# Swaps in an antibody Fv against a Bacteroidota periplasmic heavy metal sensor

Target, the periplasmic heavy metal sensor: MNLRNMLCSLAFLLCGMCTRAQSLSSLNLDTLVQREADSMMLRLKLTEKQRETVKSLQQAYYASVLALPATLTIDERTTRFTALVAKRDASLRQALTEAQWTVHQAYMDQRKQATQQAISERRNRHKQQLQNQ

Starting Fv (heavy chain H: and light chain L:, each numbered sequentially): VH: EVQLQESGPSLVKPSQTLSLTCSVTGDSITSGERSWIRKFPGNKLEYMGYIIRSGDTDYHPSLKSRISITRDTSKNQYYLQLNSVTTEDTATYYCARGSYDYWGQGTSVTVSS VL: DIVLTQSPATLSVTPGDSVSLSCRASQSIINLLHWYQQKSHESPRLLIKYAKKLASGIPSRFSGSGSGTDFTLSINSVETEDFGMYFCQQLYSDPYTFGGGTKLEIK

The two are predicted to dock like this:
């Protein structure tokens, strides 16, 4: 079981980052980036050159996230995180074919919808539990 | 309106280099990927390769050792170079953009001694 | 390379007939398939994007269906302007290969 990916997904759902997900170190970064690049290569059928570009983009993205000041408020951190995501996505588009970008956007939309559905189902179960009392 | 137009020689001798130009108006060649496709006698289409927004290229494996796709953004043109041609390279050559909604009209190239 | 097999190689019909053209991929390409028409002395014309999406300016008598390995281009009530070659192209994996084509001709 990949506990880090599960914790990172949960942190993204709740606040964008959680304290345990933010324990990413430079020693763990190469493994995470390699795994993400390999997953994207399979999904988008990246060339080896494109795989190396994606790896570099993800390395730069995580370095920027880790460099965010600890003193930021939640709103300030969310704003800056959103900007970093947008910058990575723009750079990624530059390195993909139109077909690869289309598949990537569909995948990201599907993940976004699955996340929203999971949140809604959790809220409905809680409400139903309260109503049965 | 977006327009693409191929230009270059119609006759090339075996072992020489085929050089073609795609001239683009109404669109920037850096707004997306640009490709070269050819149609052989007998109506077989072959995807040859592309250049993407970043300038990186990729090519059909069977052509990789002798093909080059380049661009000149100041002229809004991109180019095909095919080295060491044989009679099997006789085809109509097309340029197209990455959405494939616009193609050039095609240029017929015969490789013959 | 992903091989696309188009069938039939030739289809002879009378204007007004409805027809279906097949494209089969050697492996799953999800929905990453385009359809083209090419008439004599013309460049290819994009008809259908991503298996099912009608391209801009294309008459609604054209439609696409399928996913995975089996894809169909349908023409409802063929018109005289529809005769020519039809090609499929996969956009799943480099190189973005084409099928061998189906010739639609007047009976």
């Amino acid at each position: 079981m990949n506990l880090r990916n599960m914790l990172c997904s949960l942190a993204f759902l709740l606040c964008g980052m959680c304290t345990r997900a933010q324990s990413l170190s430079s020693l763990n970064l190469d493994t995470l980036v390699q795994r993400e690049a390999d997953s994207m290569m399979l999904r988008l059928k990246l060339t080896e050159k494109q795989r190396e570009t994606v790896k570099s983009l993800q390395q730069a993205y995580y370095a920027s996230v880790l460099a965010l000041p600890a003193t930021l408020t939640i709103d300030e951190r969310t704003t800056r995180f959103t900007a970093l995501v947008a910058k990575r996505d723009a750079s990624l588009r530059q390195a993909l074919t139109e077909a690869q970008w289309t598949v990537h956007q569909a995948y990201m939309d599907q993940r976004k919808q699955a996340t929203q559905q999971a949140i809604s189902e959790r809220r409905n179960r809680h409400k139903q539990q309260l109503q049965n009392q | 309106e977006v327009q693409l137009q191929e230009s270059g020689p119609s006759l090339v001798k075996p072992s020489q280099t085929l050089s073609l130009t795609c001239s683009v108006t109404g669109d920037s060649i850096t707004s997306g990927e640009r490709s070269w496709i050819r149609k052989f006698p007998g109506n077989k289409l072959e995807y040859m390769g592309y250049i993407i927004r970043s300038g990186d290229t990729d090519y059909h494996p069977s052509l990789k050792s002798r093909i080059s796709i380049t661009r000149d953004t100041s002229k809004n043109q991109y180019y095909l170079q095919l080295n060491s041609v044989t009679t099997e390279d006789t085809a109509t050559y097309y340029c197209a953009r990455g959405s494939y909604d616009y193609w050039g009209q095609g240029t017929s190239v015969t490789v013959s001694s | 390379d992903i091989v696309l097999t188009q069938s039939p190689a030739t289809l002879s019909v009378t204007p007004g007939d409805s027809v279906s053209l097949s494209c089969r991929a050697s492996q799953s390409i999800i929905n990453l398939l385009h359809w083209y028409q090419q008439k004599s002395h013309e460049s290819p014309r994009l008809l259908i994007k991503y298996a099912k999406k009608l391209a801009s300016g294309i008459p609604s008598r054209f439609s696409g269906s399928g996913s995975g390995t089996d894809f169909t281009l349908s023409i409802n009530s063929v018109e005289t302007e529809d005769f020519g070659m039809y090609f499929c192209q996969q956009l799943y994996s480099d190189p973005y290969t084409f099928g061998g084509g189906t010739k639609l001709e007047i009976k």

Nothing here is measured in an assay; all structures and effects on binding are a model's predictions.

## Variant 1

Describe the change in predicted affinity resulting from H:G32K + L:D94P.

Result: Predicted affinity rises. In CDR-H1, H:Gly32 has no lasting contact, whereas H:Lys32 lies against target Glu98 and forms a salt bridge with it. H:Glu33 now touches Glu98 too. In CDR-L3, L:Asp94 grazes target Thr47, while L:Pro94 grazes target Lys45 and Gln100. Charge pairing or a stiffer loop could help, but this variant cannot separate them. Both swaps enter the parent sequence, the best design so far.

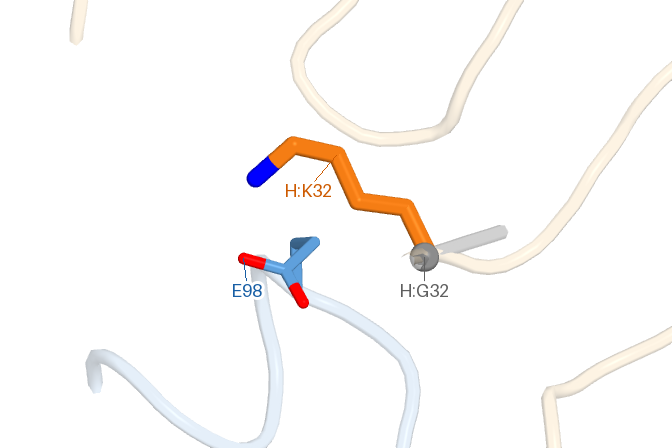
H:G32K beside target Glu98, with the old side chain gray, the new one orange and target residues blue. In every panel, a dashed line is a polar contact in that particular model; a bond that most other predictions lack is treated as absent in the text.

## Variant 2

Is H:D58E expected to increase affinity for the target?

Result: No; no change is expected. Aspartate and glutamate at this CDR-H2 position both rest against target Thr47. The longer side chain keeps the charge and finds no new partner. H:Asp58 stays.

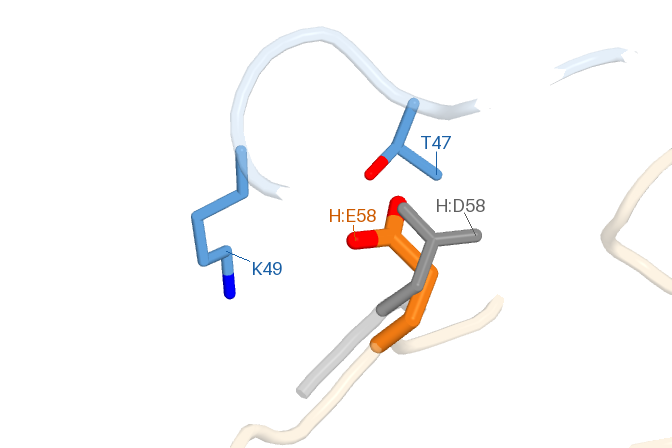
H:D58E with target Thr47 and Lys49.

## Variant 3

Is the H:S31G variant predicted to bind worse than the parent sequence?

Result: No, it is predicted to be about equivalent. H:Ser31 in CDR-H1 makes no consistent contact, and glycine only brushes target Glu98, so the hydroxyl seems to matter little. The swap is not kept.

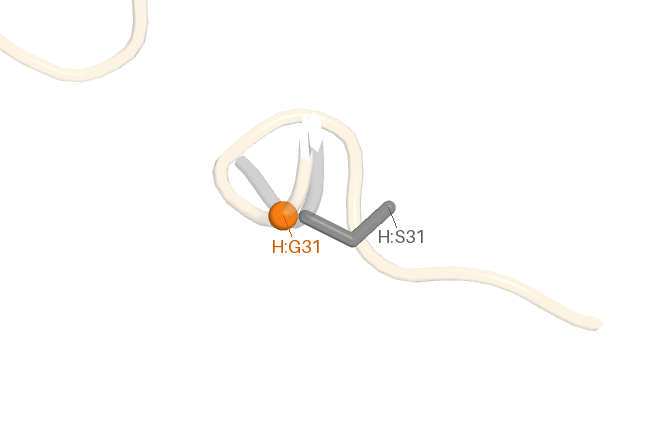
H:S31G, with no target residue near enough to be drawn.

## Variant 4

Does H:K32Y + H:I52F enhance predicted binding?

Result: No, predicted binding is essentially unaltered. H:Tyr32 gives up the lysine's salt bridge and has no stable contact. In CDR-H2, H:Phe52 keeps the isoleucine's contacts with target Ala95 and Thr97 and adds Leu96.

Elsewhere, H:Arg53 gains hydrogen bonds to the target backbone at Arg93 and Gln94, and L:Tyr50 reaches target Ala99. However, H:Glu33 stops packing against target Glu98, H:Asp58 leaves target Thr47, and L:Tyr96 loses its hydrogen bond to target Thr97. Gains and losses may cancel. Neither swap is kept.

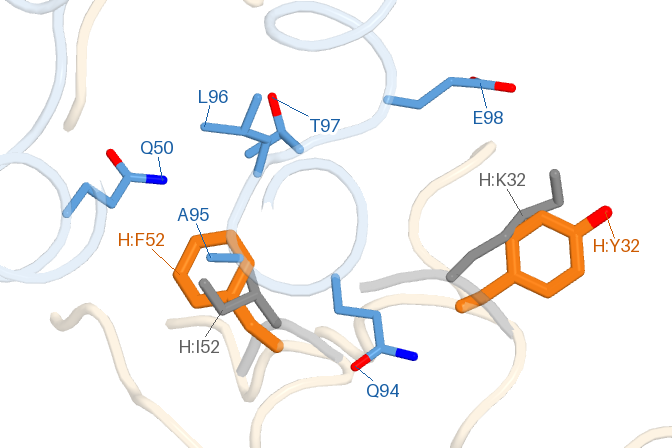
H:K32Y + H:I52F with target Ala95, Leu96, Thr97 and Glu98.

## Variant 5

Predict the consequence of H:S54N for target engagement.

Result: Probably stronger engagement. H:Ser54 in CDR-H2 shares a backbone-to-backbone hydrogen bond with target Gln94. H:Asn54 preserves it and also nestles against Gln94 and Ala95. The larger polar side chain likely covers more of this helix end without disturbing the backbone. The swap joins the parent sequence.

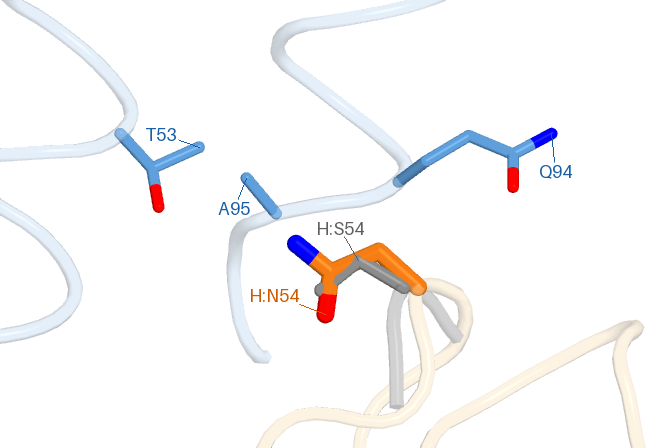
H:S54N with target Thr53, Gln94 and Ala95.

## Variant 6

In the computational model, does H:I52E + H:N54V tighten or loosen the complex?

Result: It loosens the modelled complex greatly. The parent's H:Ile52 and H:Asn54 together cover target Gln94, Ala95 and Thr97, but the variant cannot be placed reliably, so its contacts are unknown. Burying a charge at H:52 could be costly, and branched valine could strain the loop at H:54. Neither swap can be singled out, and both are dropped.

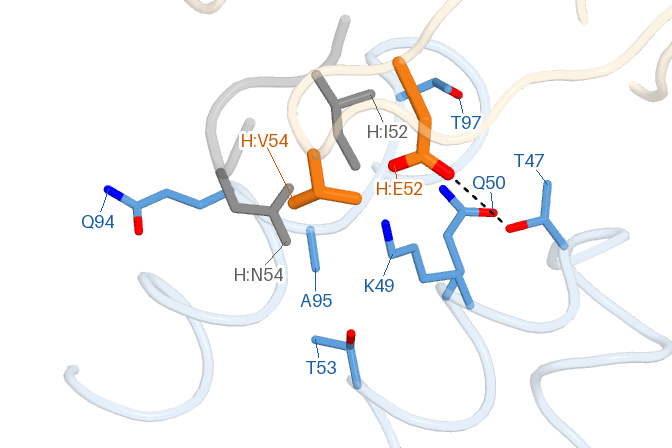
H:I52E + H:N54V with target residues including Gln94, Ala95 and Thr97.

## Variant 7

Describe the change in predicted affinity resulting from H:G98V.

Result: Predicted affinity falls sharply. H:Gly98 in CDR-H3 only skims target Glu98, and valine makes no lasting contact. So small a change in contacts does not explain the drop. This short loop may need glycine's compactness or backbone freedom. H:Gly98 stays.

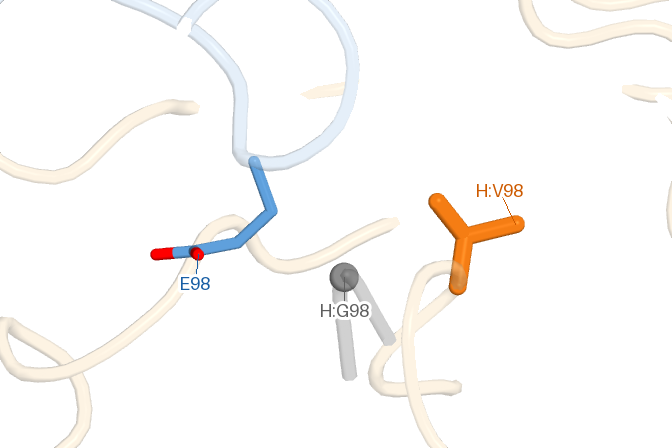
H:G98V with target Glu98.

## Variant 8

Is L:Y92G expected to increase affinity for the target?

Result: No; little or no change is expected. L:Tyr92 in CDR-L3 lies along target Lys45 and hydrogen-bonds to it, whereas glycine hardly reaches it. Meanwhile H:Asp56 gains a salt bridge with target Lys49. Either that compensates or the ring contributes little. The parent sequence keeps L:Tyr92.

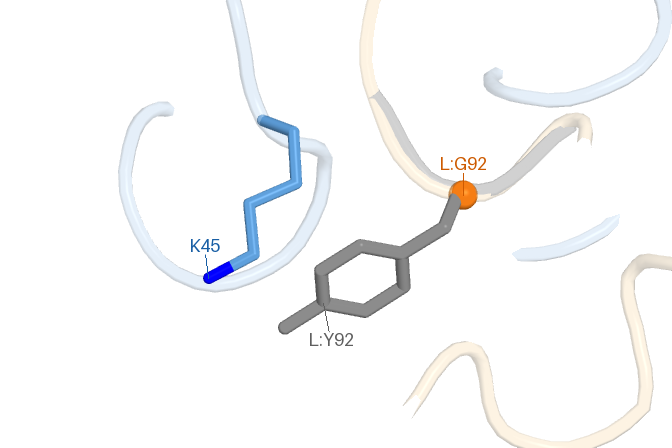
L:Y92G with target Lys45.

## Variant 9

Is the H:Y50E + H:D56N variant predicted to bind worse than the parent sequence?

Result: Yes, it is predicted to be worse. In CDR-H2, the H:Tyr50 ring presses on target Thr97, which glutamate scarcely touches. H:Asn56 trades the aspartate's contact with target Lys49 for a hydrogen bond to target Thr53. L:Tyr96 also loses both its packing and its hydrogen bond with Thr97.

New hydrogen bonds, from H:Arg53 to the target backbone at Arg93 and Leu96 and from H:Thr57 to Lys49, do not make up the difference. Uncovering Thr97 is a plausible cause, though the lost charge near Lys49 may also count. Both swaps are dropped.

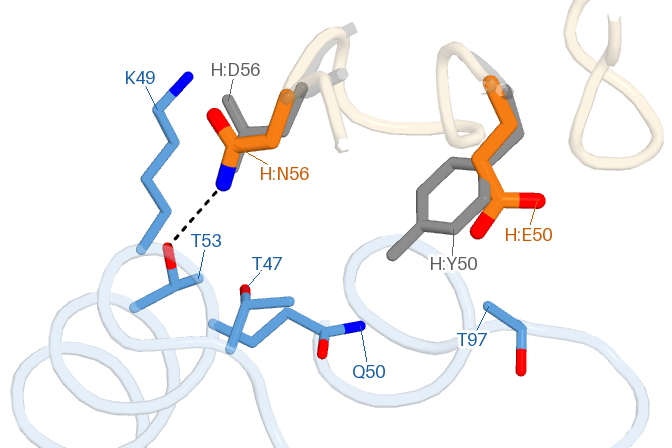
H:Y50E + H:D56N with target Lys49, Thr53 and Thr97.

## Variant 10

Does H:K32G enhance predicted binding?

Result: No, predicted binding is about the same. Restoring glycine removes the salt bridge and leaves only a glancing contact with target Glu98. H:Glu33 stops packing against Glu98 but also escapes its like charge, and H:Ile52 reaches target Leu96. The lysine thus looks dispensable here. This hints that L:Pro94 matters in variant 1, although that swap is never tested alone. H:Lys32 stays.

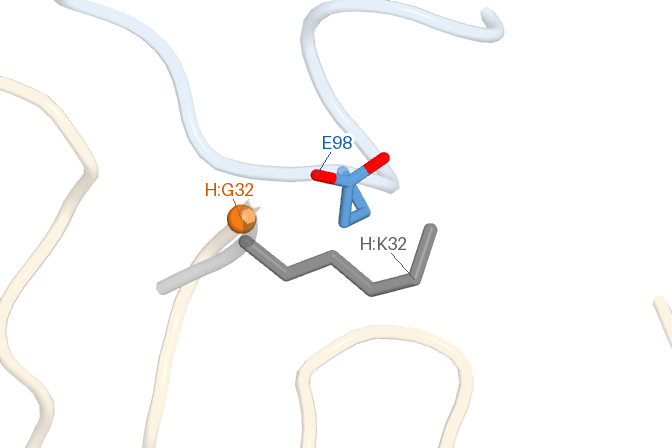
H:K32G with target Glu98.

## Variant 11

Predict the consequence of H:D56Y + L:S93N for target engagement.

Result: Probably weaker engagement. H:Tyr56 still leans on target Lys49 and adds a hydrogen bond to target Thr53. In CDR-L3, L:Asn93 contacts target Lys45 as serine does. The contacts do not account for the decline. Losing the negative charge near Lys49, as in variant 9, is one possibility, but the light-chain swap could contribute. Neither is kept.

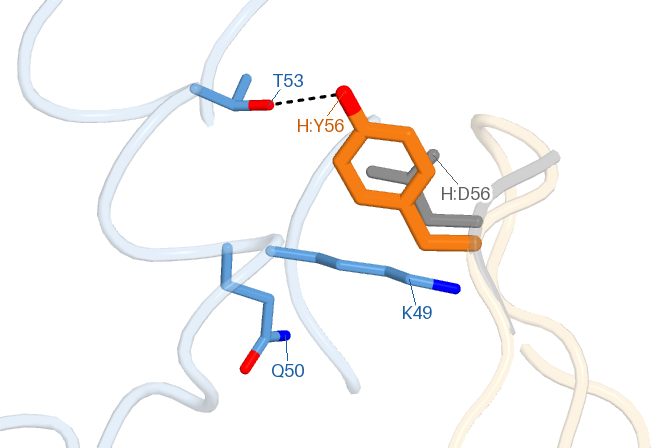
H:D56Y with target Lys49, Gln50 and Thr53.

## Variant 12

In the computational model, does H:I52L tighten or loosen the complex?

Result: It tightens the modelled complex. H:Ile52 touches target Ala95 and Thr97, and leucine takes in Leu96 as well. Reaching Leu96 cannot be the whole explanation, since variants 4 and 10 do so without a net gain. Leucine, equally hydrophobic but branched farther from the backbone, probably fits this patch better than isoleucine. The swap joins the parent sequence.

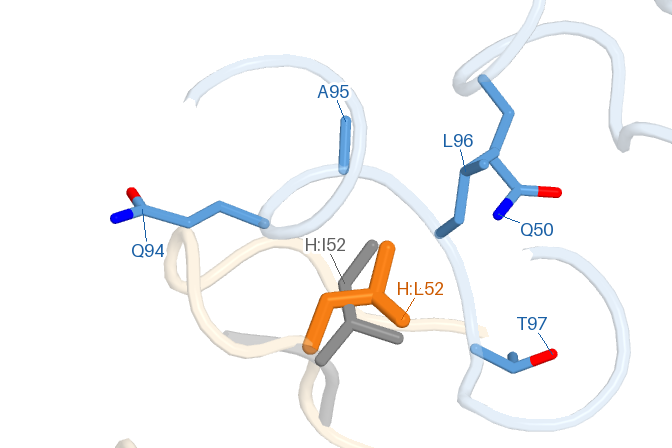
H:I52L with target Ala95, Leu96 and Thr97.

## Variant 13

Describe the change in predicted affinity resulting from H:D56E + L:Y92H.

Result: Predicted affinity holds roughly steady. H:Glu56 exchanges contact with target Lys49 for a hydrogen bond to target Thr53, and L:His92 sits against target Lys45 as tyrosine does. Unlike variants 9 and 11, this one keeps H:56 acidic. That fits a preference for negative charge, though each of these variants carries a second swap. The parent sequence is unchanged.

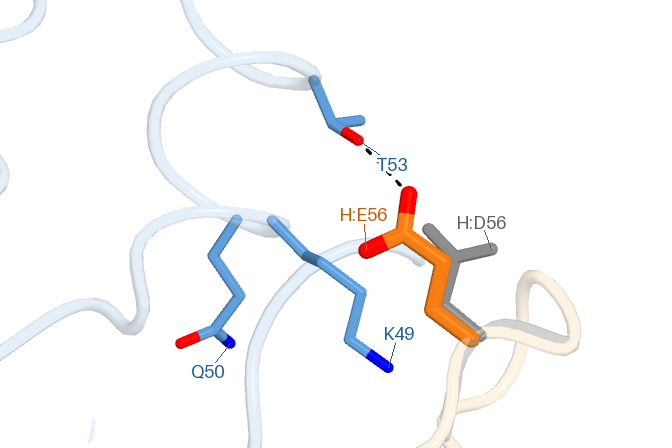
H:D56E with target Lys49, Gln50 and Thr53.

## Variant 14

Is H:E33R expected to increase affinity for the target?

Result: No; a decrease is expected. H:Glu33 in CDR-H1 touches target Thr97 and Glu98 and hydrogen-bonds to the Glu98 backbone, despite the like charges. Arginine keeps the packing and forms a salt bridge with Glu98, but loses the backbone bond. H:Lys32 also loses its contact and salt bridge with Glu98, while L:Tyr50 trades its hydrogen bond to target Thr102 for contact with Ala99. The new ion pair seems merely to replace the old one, at the cost of hydrogen bonds. H:Glu33 stays.

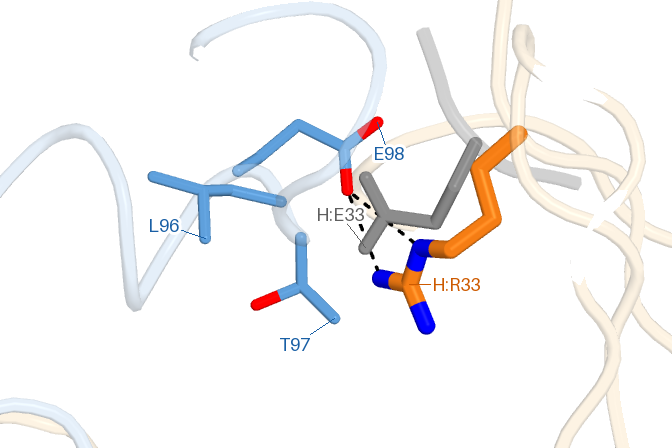
H:E33R with target Leu96, Thr97 and Glu98.

## The final design

The best design is variant 12, carrying H:G32K + H:I52L + H:S54N + L:D94P. It is predicted to bind far better than the starting Fv, and its interface is modelled with confidence.

Final sequence: VH: EVQLQESGPSLVKPSQTLSLTCSVTGDSITSKERSWIRKFPGNKLEYMGYILRNGDTDYHPSLKSRISITRDTSKNQYYLQLNSVTTEDTATYYCARGSYDYWGQGTSVTVSS VL: DIVLTQSPATLSVTPGDSVSLSCRASQSIINLLHWYQQKSHESPRLLIKYAKKLASGIPSRFSGSGSGTDFTLSINSVETEDFGMYFCQQLYSPPYTFGGGTKLEIK

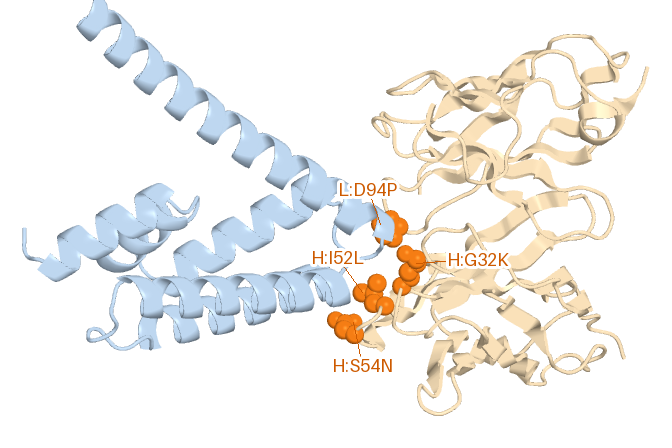
The whole final complex, with the target pale blue, the binder pale orange and side chains that differ from the start as orange spheres.

## What the target wants

The predictions favor close coverage of target Gln94 through Glu98, where a short loop joins two helices. The clearest gains come from hydrophobic leucine at H:52 and polar asparagine at H:54. Around target Thr97, the favored design keeps aromatic H:Tyr50 and L:Tyr96, with H:Glu33 bonding to the Glu98 backbone. Glycine is preferred to valine at H:98 and, more tentatively, an acidic residue is favored at H:56 near target Lys49.

L:Leu91, L:Tyr50 and L:Leu32 contact target Ala99, Thr102 and Val103 respectively, but are untested. Positions H:31, H:32, H:58 and L:92 appear tolerant of the swaps tried.

The predictions argue against bulk at H:98, arginine at H:33 and, on the evidence of paired swaps only, acidic replacements at H:50 or H:52. An extra salt bridge or hydrogen bond does not by itself raise predicted affinity.